The target was a bacterial tautomerase, an enzyme that shifts a proton within its substrate. Its binding site combined the edge of a β-strand near the amino terminus with a neighboring helix, whose face offered hydrophobic side chains bordered by arginines.

Target sequence: MPIITVEIFPGRTNDQKRRIAKRLTDSMVEICGAKPQAVHVLFTEVDPTDWAVAGELCSDRASEPAKSG

Starting minibinder, 94 residues: QDHPYILSAETAARIERRDGKAYLTLRLTVEDVDGNGYAFTALERLTEASLEAGRRGDLNSGYPTPRQMAEQLARIALDAARFFVDEMRRAAQQ

The binder's third strand paired with the target's backbone at Ile3, Thr5 and Glu7, while its second helix lay along the target helix from Arg19 to Cys32. All structures and binding effects described here were computed rather than measured. Each candidate was built on and compared with the template, the best design up to that point.

## Candidate 1: position 79

The first candidate had glutamine in place of Asp79, a residue of the binder's second helix that formed a salt bridge with target Arg23. When this mutation was applied, predicted binding went down. The complex could not be modelled reliably, so the new contacts were unknown, but a neutral amide would be unable to supply the charge pairing. Asp79 stayed.

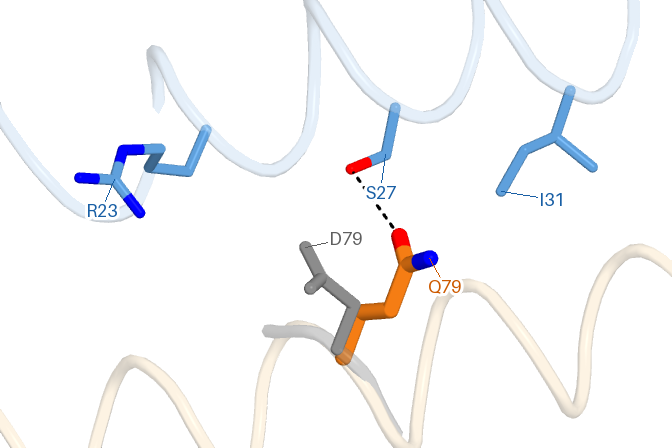
Glutamine (orange) in place of Asp79 (gray), with target Arg23, Ser27 and Ile31 in blue. Throughout, dashed lines are the polar contacts of just the one model drawn; only those that persist from model to model count as bonds in the text.

## Candidate 2: position 84

Serine was put in place of Phe84, whose ring reached from the second helix to target Ile8, Arg12 and Ile20. The result was that computed affinity held. Serine touched only Ile20, while binder Glu31 gained a salt bridge with target Arg61 and binder Ala39 met target Trp51. Either these gains compensated or the ring contributed little. The template was unchanged.

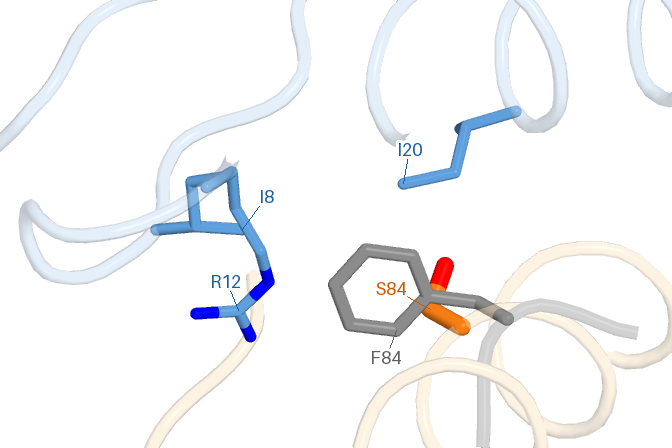
Serine in place of Phe84, with target Ile8, Arg12 and Ile20.

## Candidate 3: position 91

This candidate carried glutamine in place of Ala91, which grazed target Gln16 from the end of the second helix. Following the mutation, the modelled complex showed essentially unchanged binding. The glutamine formed a hydrogen bond with Gln16, but such peripheral bonds compete with water and probably earn little. Ala91 was retained.

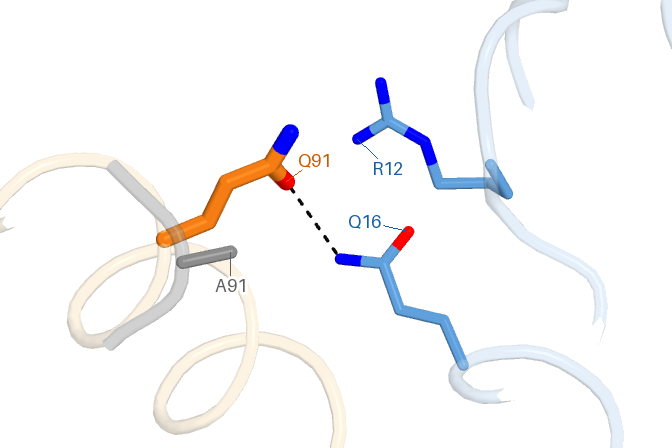
Glutamine in place of Ala91, with target Arg12 and Gln16.

## Candidate 4: positions 80 and 83

The second helix received tyrosine in place of Ala80 and glutamate in place of Phe83. The alanine had rested on target Leu24, and the phenylalanine on target Arg19, Ile20 and Arg23. With both mutations, the binder was predicted to grip the target far worse, and they were dropped. No dependable structure emerged. Tyrosine may have crowded a tight space, and glutamate may have left a hydrophobic surface uncovered, but the effects could not be separated.

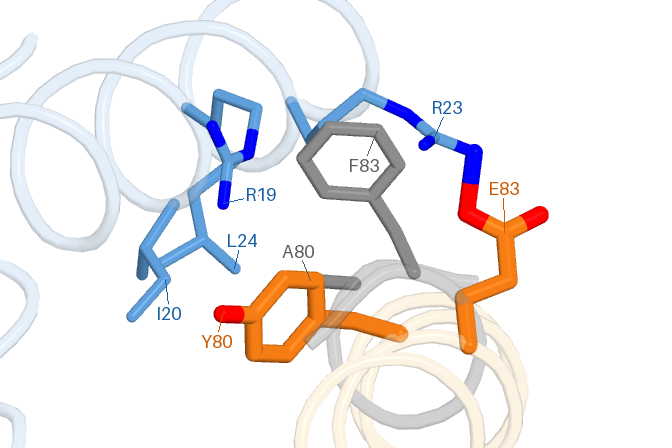
Tyrosine in place of Ala80 and glutamate in place of Phe83, with target Arg19, Ile20, Arg23 and Leu24.

## Candidate 5: position 37

Valine went in place of Gly37, a third-strand residue that only brushed target Trp51. The prediction was a large improvement. Valine nestled against target Phe9, Trp51 and Cys58. Binder Asn36 and Ala39 also gained packing on target Phe9 and Trp51, respectively, and binder Glu31 formed a salt bridge with target Arg61. The new side chain probably buried a hydrophobic patch and, being β-branched, steadied the strand where glycine had left it flexible. This candidate became the template.

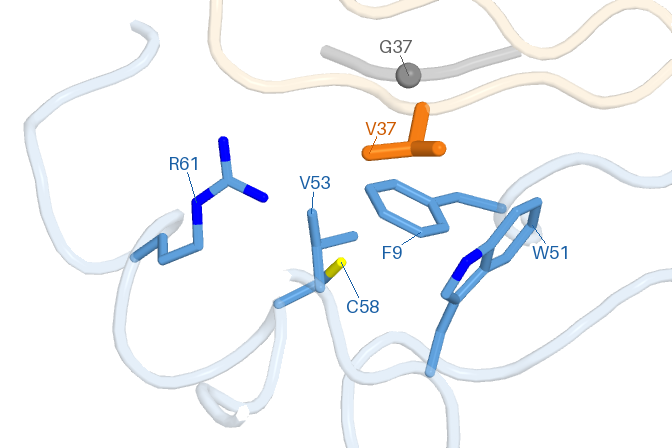
Valine in place of Gly37, with target Phe9, Trp51, Val53, Cys58 and Arg61.

## Candidate 6: position 41

Next came serine in place of Thr41, whose backbone hydrogen-bonded to that of target Thr5 in the middle of the strand pairing. When this mutation was made, computed binding fell. The backbone bond survived, so the contacts did not explain the loss. Threonine favors β-structure more than serine does and may have held the strand in better shape. It was kept.

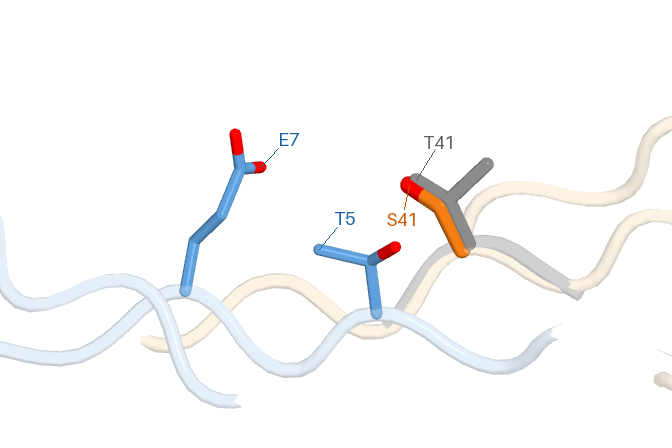
Serine in place of Thr41, with target Thr5 and Glu7.

## Candidate 7: position 48

The binder's first helix received aspartate in place of Glu48, which had no lasting contact with the target. Predicted affinity held at about the same level. Aspartate also stayed clear of the interface, and shortening a distant side chain while preserving its charge presumably mattered little. The mutation was not carried forward.

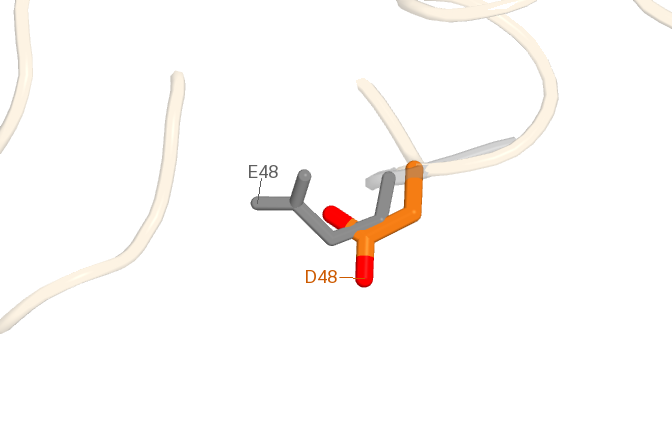
Aspartate in place of Glu48, with no target residue near enough to show.

## Candidate 8: positions 41 and 79

This candidate combined glutamine in place of Thr41, the backbone partner of target Thr5, with glutamate in place of Asp79, the salt-bridge partner of target Arg23. Following these mutations, the modelled complex showed severely impaired binding. Gln41 kept the backbone bond, but Glu79 traded the salt bridge for a hydrogen bond to target Ser27, and binder Asn36 lost its contact with target Phe9. The longer acid may have misplaced its charge, and the strand may have missed threonine's branching. Neither mutation was kept.

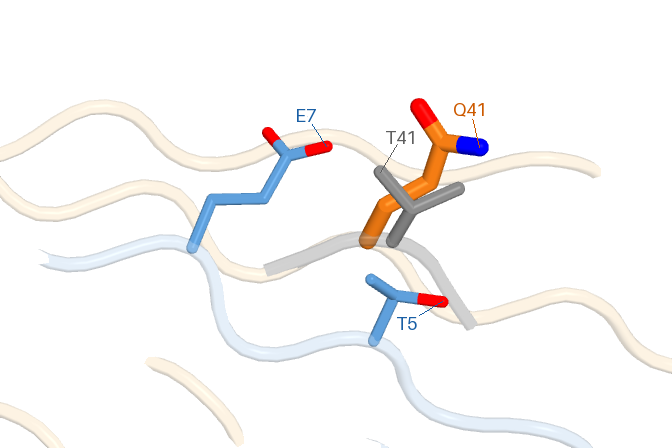
Glutamine in place of Thr41, with target Thr5 and Glu7.

## Candidate 9: positions 73 and 92

Valine in place of Leu73 was paired with serine in place of Ala92, both in the second helix. Leucine had leaned on target Met28, whereas alanine had no regular partner. With this pair, the binder was expected to grip far less well, and the template stood. Neither new residue made sustained contact with the target. Valine's failure to reach Met28 offered a plausible explanation, although that mutation was never tested alone.

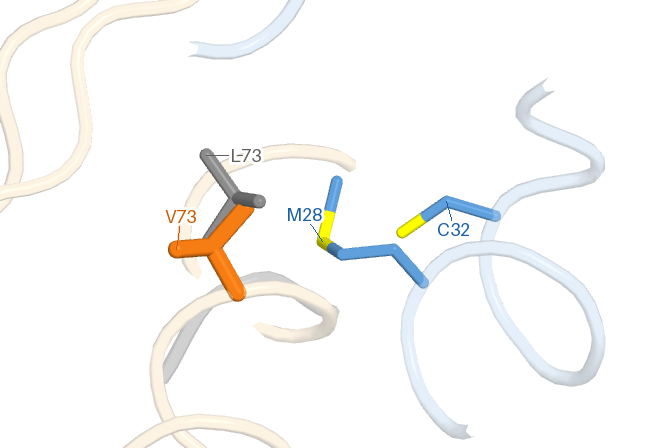
Valine in place of Leu73, with target Met28 and Cys32.

## Candidate 10: position 72

Alanine was put in place of Gln72, a second-helix residue lying across target Ile31 and Cys32. The mutation was predicted to be a setback and was discarded. Alanine scarcely reached either residue. Although glutamine has a polar tip, its methylene groups can cover hydrophobic surface, and that cover was probably what the binder lost.

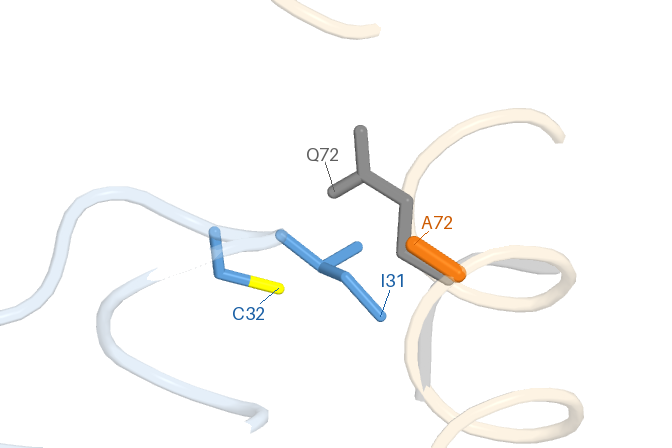
Alanine in place of Gln72, with target Ile31 and Cys32.

## Candidate 11: position 38

The third strand received phenylalanine in place of Tyr38, which packed against target Ile8. When this mutation was applied, predicted binding went up. Phenylalanine kept the Ile8 contact, and binder Ala39 ceased to pack against target Glu7, so the contacts gave no evident reason for the gain. Removing the hydroxyl may have lowered the cost of burying the ring. The new template carried Val37 and Phe38.

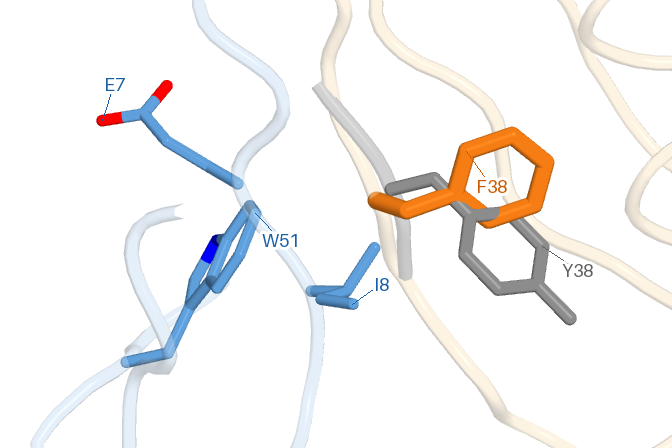
Phenylalanine in place of Tyr38, with target Glu7, Ile8 and Trp51.

## Candidate 12: positions 38 and 83

Isoleucine in place of Phe38 was tried alongside tyrosine in place of Phe83. The first ring had touched target Ile8, and the second target Arg19, Ile20 and Arg23. As a result of the two mutations, computed affinity decreased sharply. All those contacts persisted, and Tyr83 even added a hydrogen bond to Arg19, leaving the loss unexplained. A poorer fit at 38 or a partly buried hydroxyl at 83 could have contributed. Both phenylalanines stayed.

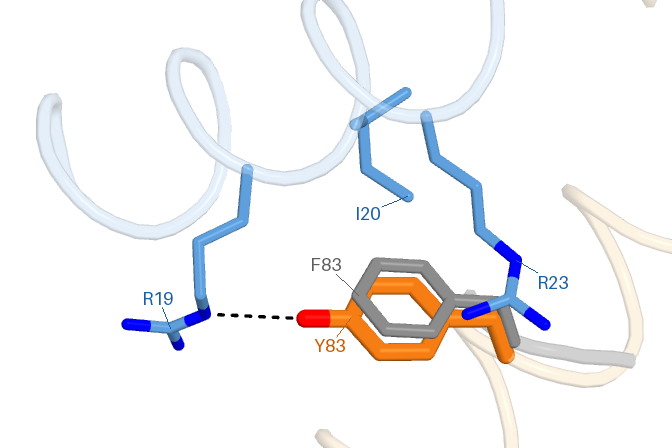
Tyrosine in place of Phe83, with target Arg19, Ile20 and Arg23.

## Candidate 13: positions 41 and 90

This candidate had histidine in place of Thr41 and glutamine in place of Arg90. The threonine had paired with target Thr5, while the arginine, on the second helix, had held a positive charge near that of target Arg19. Following the mutations, the complex showed impaired predicted binding, and both were set aside. His41 preserved the backbone bond, and Gln90 had no stable target partner. Any relief from repulsion was perhaps outweighed by the loss of threonine, consistent with the serine result.

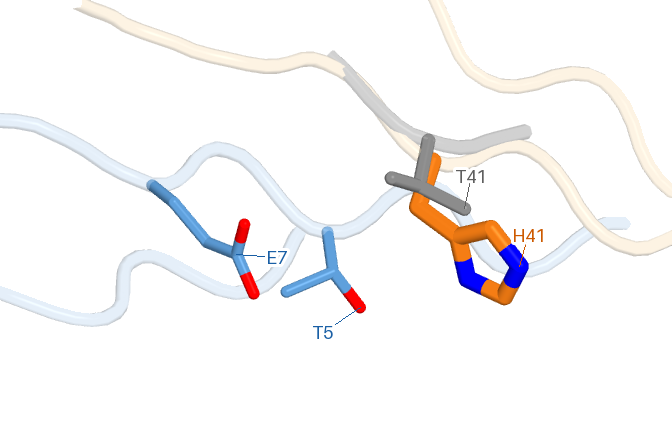
Histidine in place of Thr41, with target Thr5 and Glu7.

## Candidate 14: positions 42 and 76

The third strand took isoleucine in place of Ala42, and the second helix valine in place of Ile76. Ala42 had only skimmed target Ile3 and Ile4, while Ile76 had sat against target Ser27, Met28 and Ile31. With these mutations, the binder was predicted to grip better.

Ile42 packed against target Ile4, and Val76 kept its predecessor's partners. Binder Arg75 settled back against target Ile31, and binder Asp79 added a hydrogen bond to target Ser27. Enlarging one side chain while trimming the other may have improved the fit, though neither could be credited alone. Both entered the template.

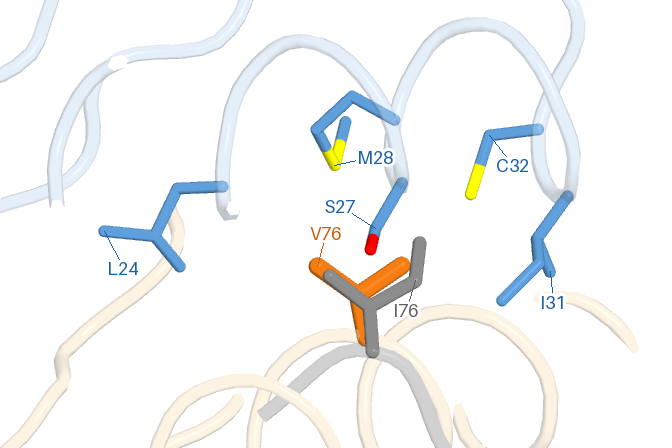
Valine in place of Ile76, with target Leu24, Ser27, Met28, Ile31 and Cys32.

## Candidate 15: position 84

Glutamate was put in place of Phe84, the ring that met target Ile8, Arg12 and Ile20. The predicted outcome was a wash. Glutamate exchanged that packing for a salt bridge with Arg12. Taken with the earlier serine, this suggested a tolerant position despite the ring's broad contact. Phe84 remained.

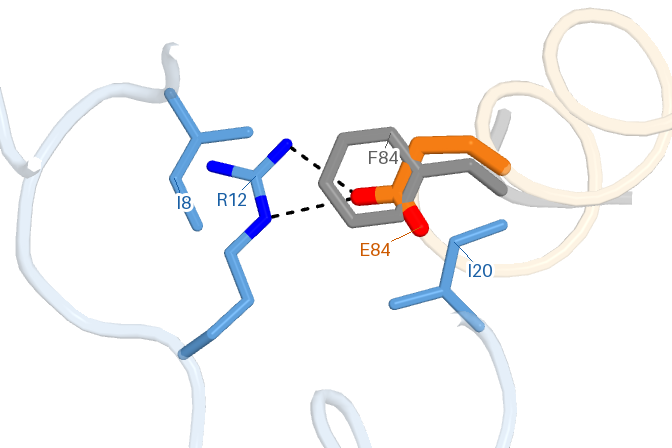
Glutamate in place of Phe84, with target Ile8, Arg12 and Ile20.

## Candidate 16: position 42

This candidate had leucine in place of Ile42, the strand residue resting on target Ile4. When the mutation was introduced, computed binding stayed flat. Leucine reached the same partner, suggesting that the exact branching of the hydrophobic side chain mattered little here. The template kept isoleucine.

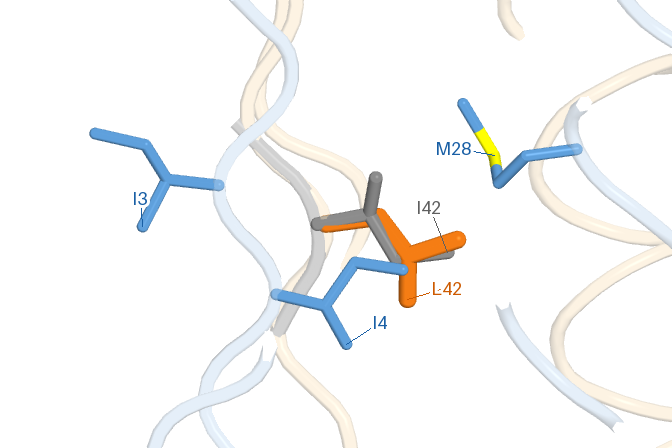
Leucine in place of Ile42, with target Ile3, Ile4 and Met28.

## Candidate 17: positions 39 and 84

Asparagine in place of Ala39 accompanied leucine in place of Phe84. Alanine had bonded to the backbone of target Glu7, and phenylalanine had touched target Ile8, Arg12 and Ile20. The net result was that predicted affinity held, and neither mutation was adopted.

Asn39 kept the backbone bond, added a hydrogen bond to Glu7 and met target Trp51, while Leu84 retained Ile8 and Ile20. Elsewhere, binder Phe40 gained contact with target Leu24, and binder Val37 lost target Cys58. Gains and losses may have cancelled.

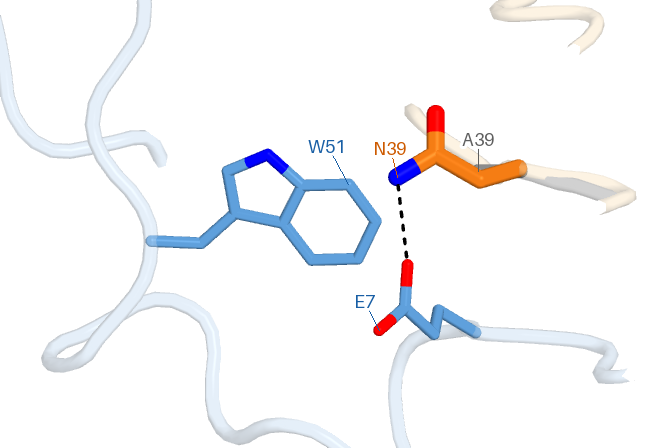
Asparagine in place of Ala39, with target Glu7 and Trp51.

## Candidate 18: positions 40 and 43

The third strand received isoleucine in place of Phe40, which covered target Val6, and glutamate in place of Leu43, the backbone partner of target Ile3. With both, the binder was expected to grip about as well as before. Ile40 made only glancing contact with target Ile4, Thr5 and Leu24, while Glu43 preserved the backbone bond. Main-chain pairing may have mattered more here than either side chain. The template was left unchanged.

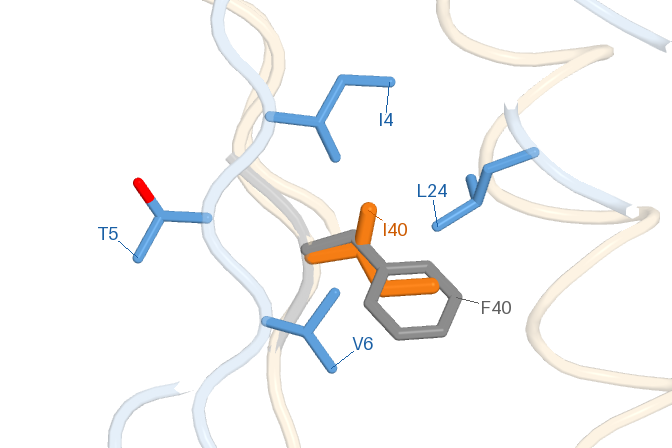
Isoleucine in place of Phe40, with target Ile4, Thr5, Val6 and Leu24.

## What the predictions favored

Candidate 14 was the best design overall, with predicted binding far better than that of the start. It carried valine in place of Gly37, phenylalanine in place of Tyr38, isoleucine in place of Ala42 and valine in place of Ile76.

Final sequence: QDHPYILSAETAARIERRDGKAYLTLRLTVEDVDGNVFAFTILERLTEASLEAGRRGDLNSGYPTPRQMAEQLARVALDAARFFVDEMRRAAQQ

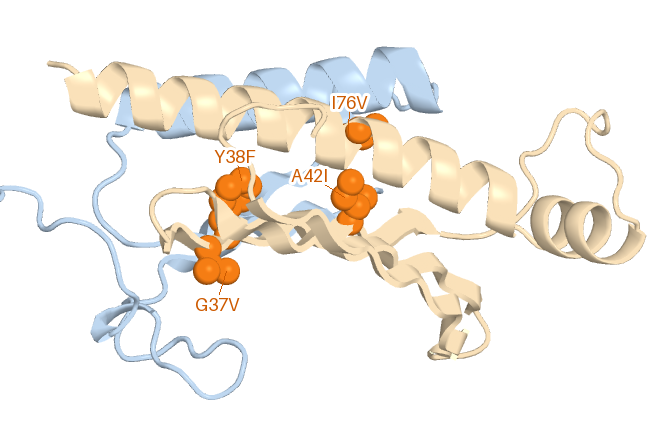
The final complex, with the target in pale blue, the binder in pale orange and side chains that differ from the start as orange spheres.

On the binder's pairing strand, the predictions favored valine at 37 to cover the patch around target Phe9 and Trp51, phenylalanine at 38 against target Ile8, and threonine at 41. Isoleucine and leucine at 42 served about equally against target Ile4.

On the binder's second helix, they favored side chains long enough to reach target Ile31 and Met28, as Gln72 and Leu73 did, and aspartate at 79 opposite target Arg23. The best design also had a branched hydrophobic residue at 76, a small alanine at 80 and phenylalanine at 83, although the evidence for these and for Leu73 came only from paired mutations.

Binder positions 39, 40, 43, 48, 84 and 91 tolerated the mutations tried, and an added hydrogen bond or salt bridge did not by itself ensure better predicted binding. The predictions argued against leaving glycine at 37, replacing Thr41, neutralizing Asp79, shortening the side chains at 72 or 73, and combining bulk at 80 with charge at 83.